Recognition of a Strongyloides UPF0506 domain by a helical minibinder

The target was a UPF0506 domain-containing protein from Strongyloides, and the cysteine-rich sequence used here may represent just one domain of it.

Target sequence: MITLFLLASITIVNSKRYCGSQLKNFVAKTCGFAGEPTPCLKNNAENDLDELCCKNSCTINDVKRECCWTKSCLDRCYPGKKYNSGQVW

The starting design was a minibinder of 82 residues: SPELAAAFRQLRRELAQLAEEIIALAGPDAERVRAEFERSSTEQQLKLLAKVLQEAEKRGVDIEELEDRLGSIGHDFPQLAQ

Structure prediction before any mutation:
């Protein structure tokens, strides 16, 4: 009894299904920063998040893992802006 | 609020773990950097670590994983401070 109750407790996860504009807004809130209208994500993140969040359900941590803050990502996402890693946070 | 305090403690714990890895990259400057880190606010700590990473990159160190982890913490900090 206690073991089953504890297992049920560890499965409590704040996850939701997000599709289309709802997913876009969730990602923008999670990975966005002042100065840019679109967030910077890792390669293939849009397809991966659509699969995970729209076809299934996901948490904010799932989306956070797809945010990318490296200089190489920021250069790819925002060509010509030349952000340093400390400038976007 | 208890939720906010818990999130802030987790952020600080993650920062402390990451800081040990990054400060080690300062080599002979590590003791000086650690002293500055310990007397700094969280915002100053994030800027200090970012500078250490940039200097390590100039020496050819692969900093990509550390830079991404630091950026994630730096992004979350202002949201928790509000």
């Amino acid at each position: 009894m206690i073991t089953l109750f504890l297992l049920a407790s560890i499965t409590i996860v704040n996850s939701k299904r997000y599709c289309g504009s709802q997913l876009k807004n969730f990602v923008a809130k999670t990975c966005g920063f002042a100065g840019e209208p679109t967030p910077c994500l890792k390669n293939n993140a849009e397809n991966d998040l659509d699969e995970l969040c729209c076809k299934n359900s996901c948490t904010i941590n799932d989306v956070k893992r797809e945010c990318c803050w490296t200089k190489s990502c920021l250069d790819r996402c925002y060509p010509g802006k030349k952000y340093n890693s400390g400038q976007v946070w | 609020s208890p939720e906010l305090a818990a999130a802030f403690r987790q952020l600080r714990r993650e920062l402390a773990q990451l800081a040990e890895e990054i400060i080690a990259l300062a080599g002979p400057d590590a003791e000086r950097v650690r002293a500055e880190f310990e007397r700094s606010s969280t915002e100053q700590q994030l800027k200090l670590l970012a500078k250490v990473l940039q200097e390590a990159e100039k020496r050819g160190v692969d900093i990509e994983e550390l830079e991404d982890r630091l950026g994630s913490i730096g992004h979350d900090f202002p949201q928790l401070a509000q």

The site on the target combined helices and loops, including the stretch from K64 to S72 and a C-terminal tail ending in W89. The binder met it with helices 3 and 4. Binder residues L46, A50 and L70 lay against target W89, and H75 against target C31 and W69. Binder D68 and D76 formed salt bridges with target K42 and K64, respectively, while E67 hydrogen-bonded to the backbone of target K71.

All structures and binding effects described here were predicted by computation, not measured. Each variant carried mutations in the binder and was compared with the working design, the best one up to that point.

F77Y, in helix 4, was predicted to be neutral. Neither ring made lasting contact with the target, so the added hydroxyl had no evident partner there. The starting design was retained.

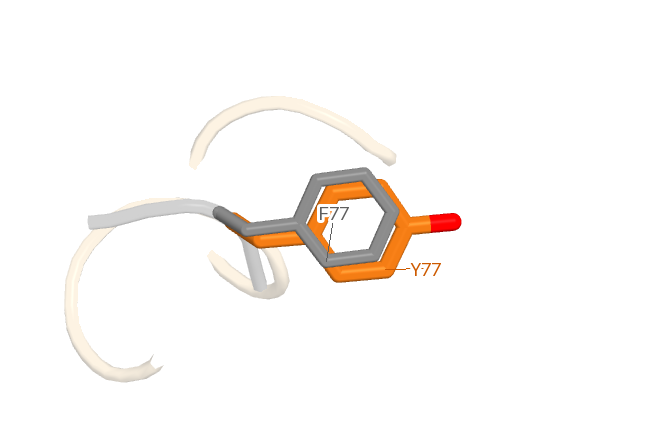
F77Y, with no target residue near enough to draw; close-ups show the old side chain in gray, the new one in orange and target residues in blue. Only one of the repeated predictions is pictured each time, with dashes for its possible hydrogen bonds; a bond that most other predictions lack is treated as absent in the text.

Q54E, in helix 3, left predicted affinity about the same and was not kept. The glutamine had only grazed target N84, and the glutamate made no persistent contact, so there was apparently little to lose by exchanging amide for acid.

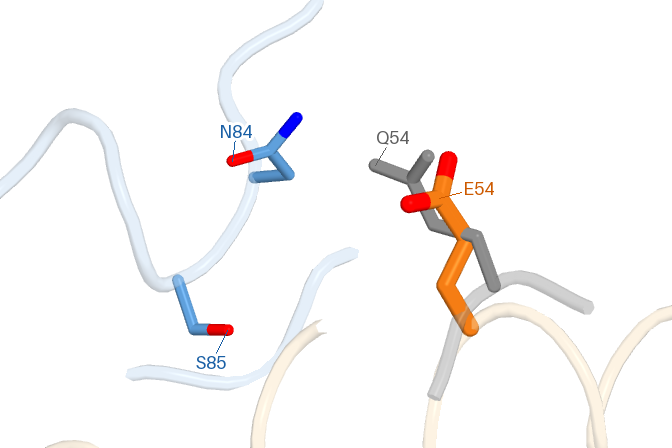
Q54E beside target N84 and S85.

With P78V, in helix 4, predicted affinity increased. The proline had not engaged the target, whereas valine rested against target V88 and W89. Binder L46 shifted from W89 to V88, and L70 lost its contact with W89. A branched hydrocarbon suits these nonpolar tail residues, and removing proline may also have steadied the helix by restoring a backbone NH. This variant became the working design.

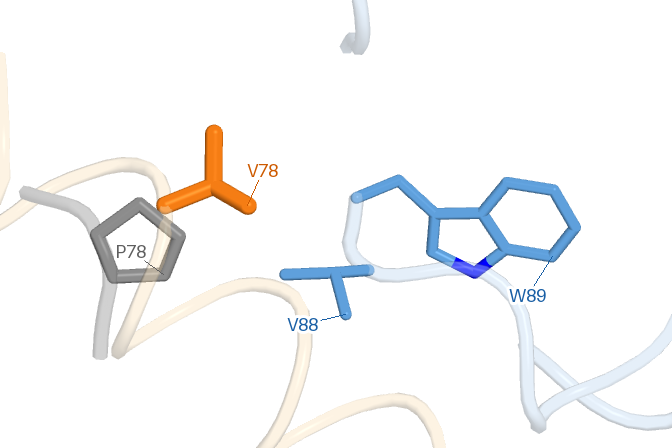
P78V with target V88 and W89.

E64K, in helix 4, came out level in the prediction. By now the glutamate only brushed target T70 and S72, and lysine did the same, which probably explains why a charge reversal was tolerated. Binder L46 and V78 lost contact with target V88 at no apparent cost. The mutation was set aside.

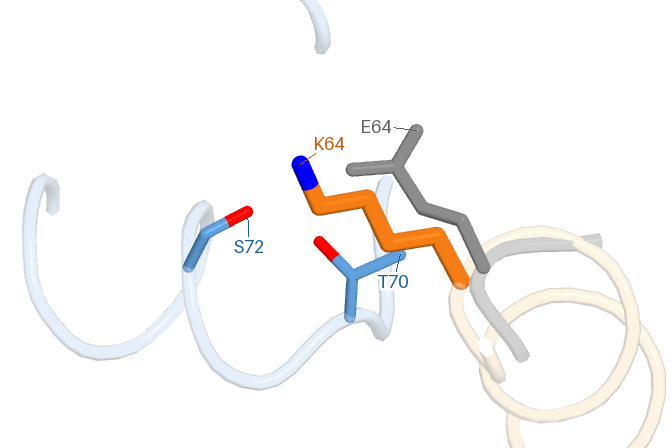
E64K near target T70 and S72.

L70Q, also in helix 4, was predicted to be beneficial. The leucine no longer had a regular partner on the target, but glutamine lay against target S85 and hydrogen-bonded to it and to the backbone of G86. An amide both donates and accepts hydrogen bonds, a plausible advantage beside a serine and an exposed main chain. Binder L46 returned to target W89 and Q54 settled against target N84, while the V88 contacts and the salt bridge from binder D68 to target K42 disappeared. Q70 was carried forward.

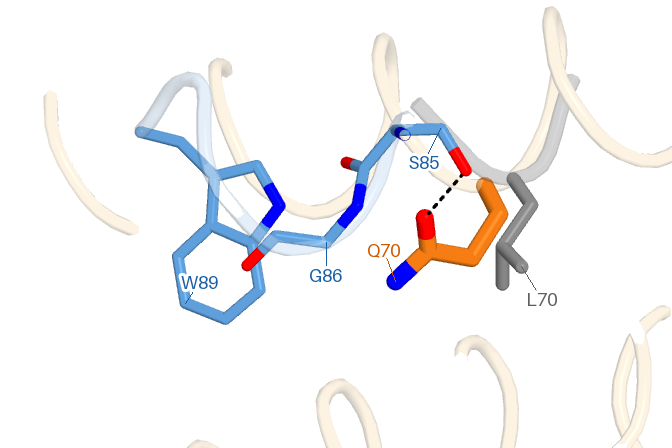
L70Q with target S85, G86 and W89.

D62N, in a binder loop, made no appreciable difference in silico. Neither aspartate nor asparagine engaged the target, and the working design stayed as it was.

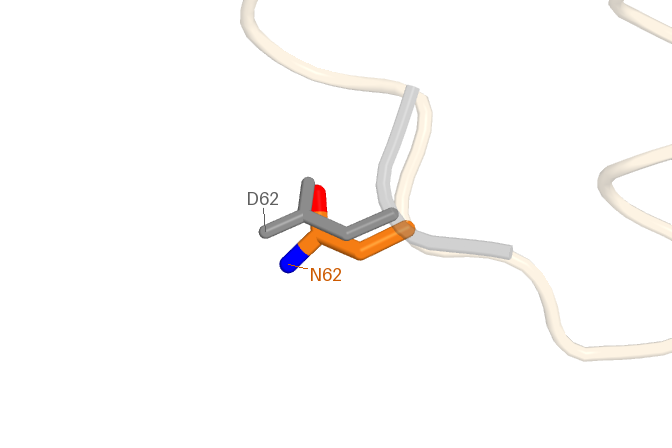
D62N, with no target residue within drawing range.

E67V, in helix 4, was expected to reduce affinity. Glutamate had lain along target T70 and K71 and hydrogen-bonded to the K71 backbone. Valine touched target W69 and T70 but had no polar group to supply that bond. Binder D68 also lost its hydrogen bond to the target W69 backbone, and Q70 its bond to target S85. New contacts from binder A50 and Q54 to the tail evidently did not compensate, and E67 was retained.

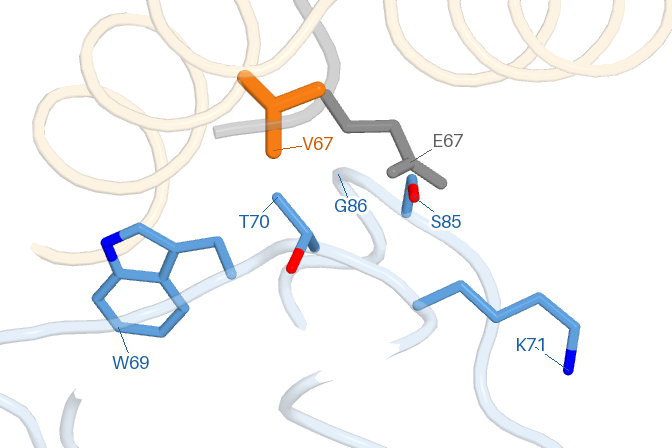
E67V among target W69, T70, K71, S85 and G86.

Q70L and G74R, made together in helix 4, came out far behind in the prediction. Restoring leucine gave up the hydrogen bonds to target S85 and G86 for a glancing contact with W89. Arginine leaned on target W89, which glycine had only skimmed, and binder H75 lost contact with target C31. Both the missing amide and the added bulk could have contributed, and the pair was discarded.

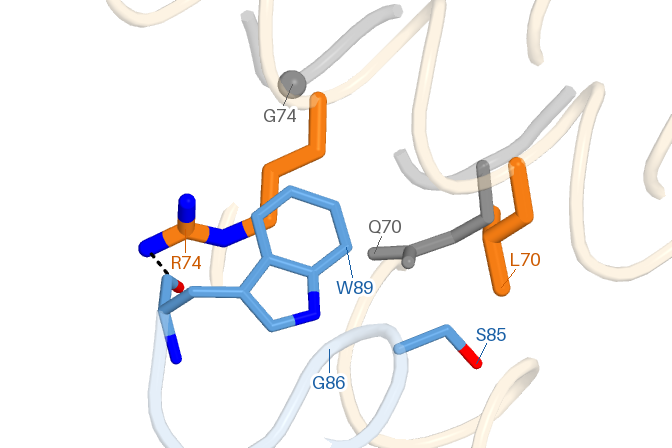
Q70L and G74R with target S85, G86 and W89.

G74Y alone greatly underperformed in silico. The tyrosine reached target G86 and Q87, but binder L46 came away from target W89, H75 from target C31, and Q79 from its hydrogen bond to the target K29 backbone. Regaining the salt bridge to target K42 did not rescue it. Losses this widely spread suggested that glycine left room for the tail and that a large side chain disturbed the whole fit. G74 stayed.

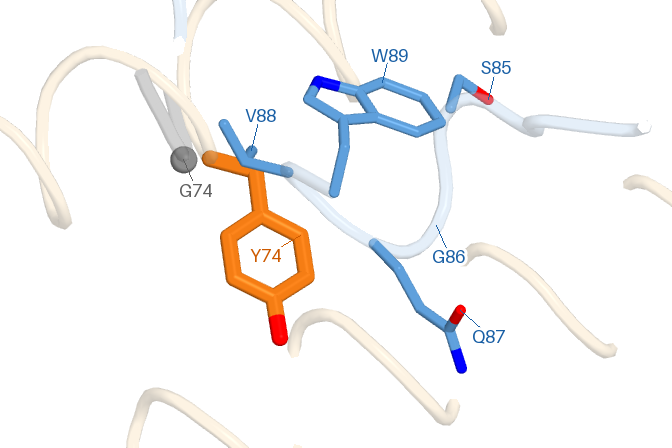
G74Y beside the target tail from S85 to W89.

The combination of E67T and G74L was predicted to be strongly deleterious and was dropped. No reliable binding arrangement emerged, so the new contacts could not be read. The variant both shortened the side chain that had bonded to target K71 and added bulk near target W89, and the two effects could not be separated.

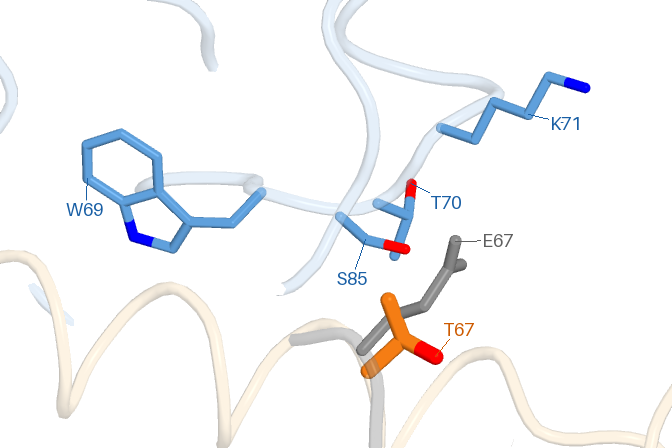
E67T with target W69, T70, K71 and S85.

With S72W, in helix 4, predicted affinity decreased sharply. The binder's serine had been in slight contact with target W69, and tryptophan spread across target K64, C67 and W69. However, binder D68 lost both its hydrogen bond to the W69 backbone and its contact with target T70, and Q54 left target N84. The indole probably took up space needed for that close approach, so serine was kept.

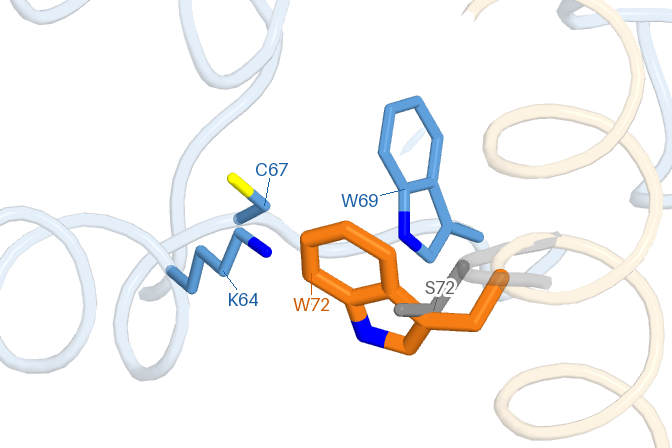
S72W against target K64, C67 and W69.

E67L fell far behind the working design in the prediction and was not adopted. The complex could not be modelled with confidence, leaving no contacts to explain the result. Like valine, though, leucine had no means of replacing glutamate's hydrogen bond to the target K71 backbone.

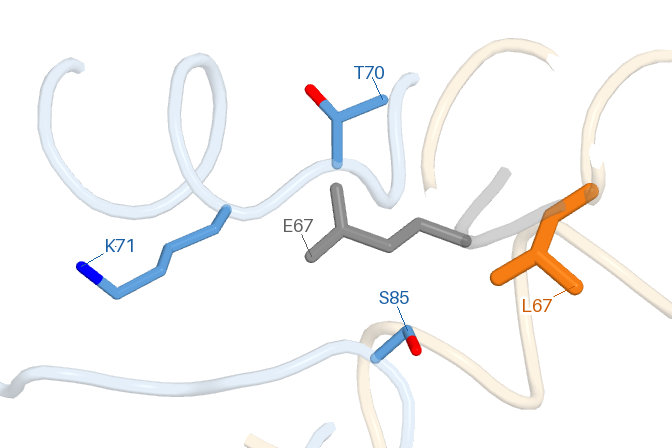
E67L laid onto the earlier design's pose, with target T70, K71 and S85.

D62N combined with D68Q outperformed the working design in silico. N62 again made no contact, and since it had been neutral alone in the same background, the gain most likely came from position 68 in helix 4. Aspartate there had touched target T70 and bonded to the W69 backbone. Glutamine lay against target W69 and hydrogen-bonded to the backbones of both C67 and W69. With the K42 salt bridge already absent, a longer, neutral side chain able to donate as well as accept seemed the better match. Both mutations were carried forward.

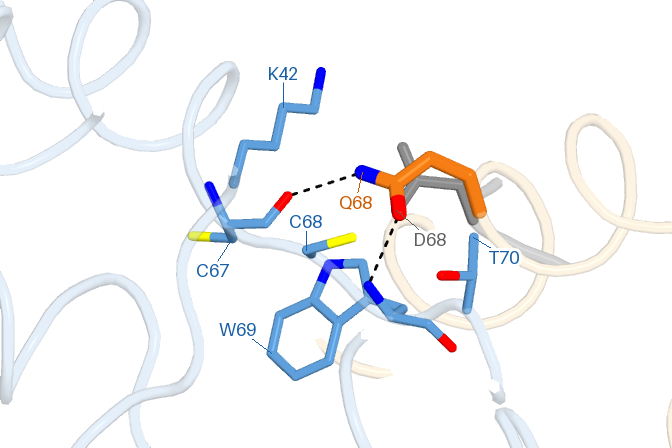
D68Q with target K42, C67, C68, W69 and T70.

The next variant combined E21Q, E57D, I73L and F77Y, and was expected to enhance affinity. Only position 57, in helix 3, engaged the target, and aspartate preserved the salt bridge that glutamate had made with target K71. Position 21 in helix 1 and positions 73 and 77 in helix 4 had no sustained contacts before or after. Elsewhere, binder K47 gained a hydrogen bond to the target G86 backbone, and E64 and E67 gained contact with target T70 and K71, respectively. A subtle adjustment of the helices was possible, but no single mutation could be credited. All four entered the working design.

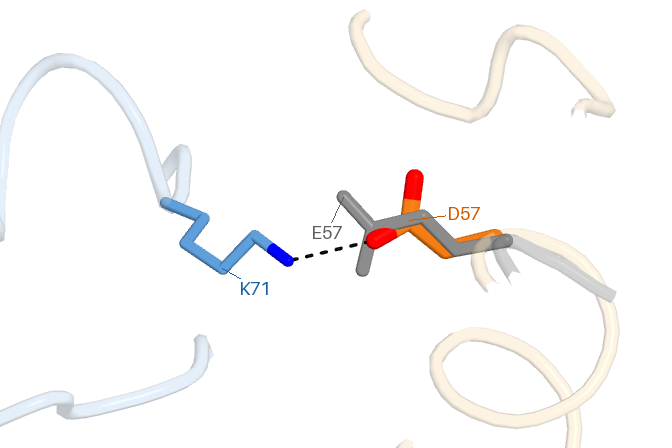
E57D beside target K71.

A50N, Q68L, Q70L and V78M together lowered predicted affinity severely. N50, in helix 3, hydrogen-bonded to target S85 and lay against G86 and W89, going beyond alanine's faint contacts, and M78 met W89 as valine had. The leucines found surfaces to touch, target C68 and T70 for L68 and W89 for L70, but forfeited the glutamines' hydrogen bonds. Binder K47 also lost its hold on the tail, and D57 its salt bridge. Trading polar bonds for nonpolar contact was a likely cause, though no mutation was isolated. None was kept.

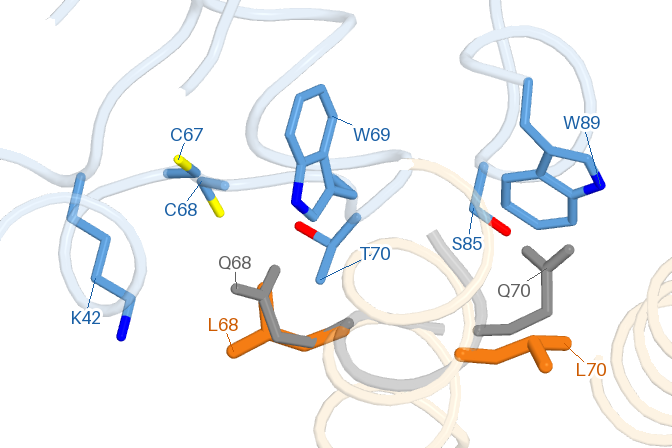
Q68L and Q70L with target K42, C67, C68, W69, T70, S85 and W89.

E67R was predicted to be highly deleterious. Arginine still touched target T70 but lost the contact and backbone bond with K71. Binder K47 lost its bond to target G86, and H75 its contact with target W89. Although long and polar, arginine is a hydrogen-bond donor and could not have stood in for an acceptor; its positive charge may also have been unwelcome beside the lysine. E67 remained.

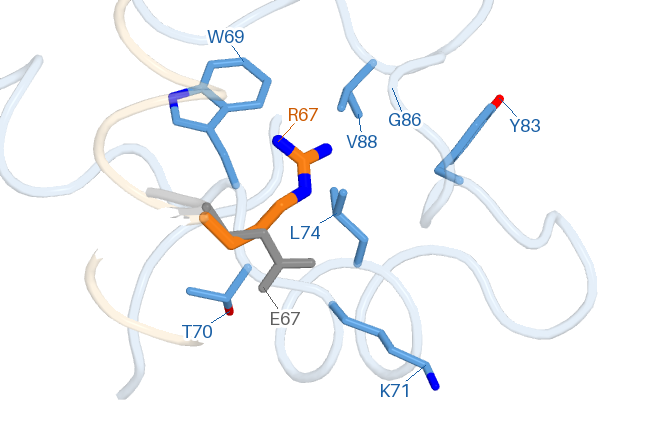
E67R with target W69, T70, K71, L74, Y83, G86 and V88.

E67L, now made in the updated working design, underperformed by a wide margin in silico. Leucine lay against target T70, K71 and S85, covering much the same surface as glutamate, but the bond to the K71 backbone was gone. Binder K47 also disengaged from target G86 and W89. Filling the space was apparently no substitute for the carboxylate, and the variant was rejected.

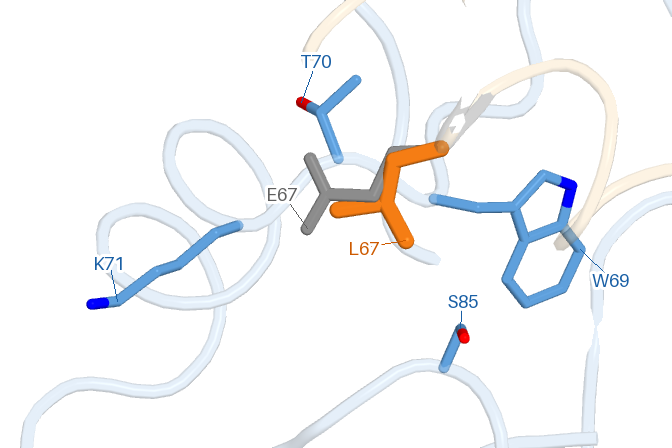
E67L with target W69, T70, K71 and S85.

The best design overall carried E21Q, E57D, D62N, D68Q, L70Q, I73L, F77Y and P78V. It came out far ahead of the start in the prediction, with a confidently modelled interface.

Final sequence: SPELAAAFRQLRRELAQLAEQIIALAGPDAERVRAEFERSSTEQQLKLLAKVLQEADKRGVNIEELEQRQGSLGHDYVQLAQ

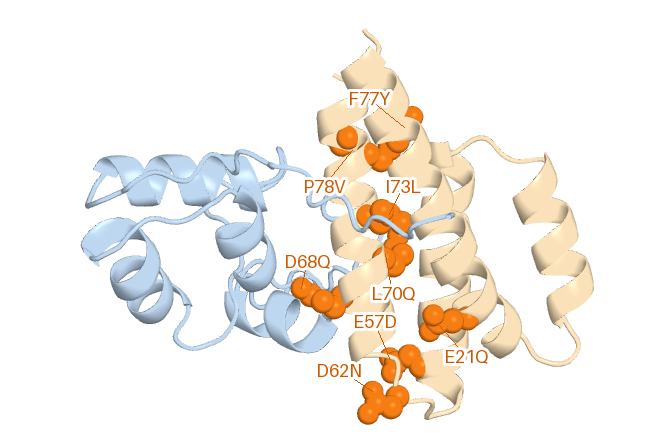
The final complex, with the target in pale blue, the binder in pale orange and side chains that differ from the start as orange spheres.

For this target, the predictions favored a helix 4 that offered hydrogen bonds to exposed main chain and loop residues. They called for glutamate at binder position 67 facing target K71, glutamine at 68 facing the target C67 and W69 backbone, and glutamine at 70 facing target S85. Nonpolar contact was favored around target W89, where valine at 78 joined binder L46, K47 and H75. The modelled interface also rested on binder D57 and D76 pairing with target K71 and K64, and on K47, H75 and Q79 bonding to the backbone of target G86, G32 and K29, respectively, although these roles were not tested individually.

Binder positions 54, 62, 64 and 77 tolerated the substitutions tried. The predictions disfavored hydrophobic or positive replacements for E67, variants that put leucine in place of the glutamines at 68 or 70, and bulky side chains at binder positions 72 and 74. At those two positions, serine and glycine fared best, even though larger residues touched more of the target.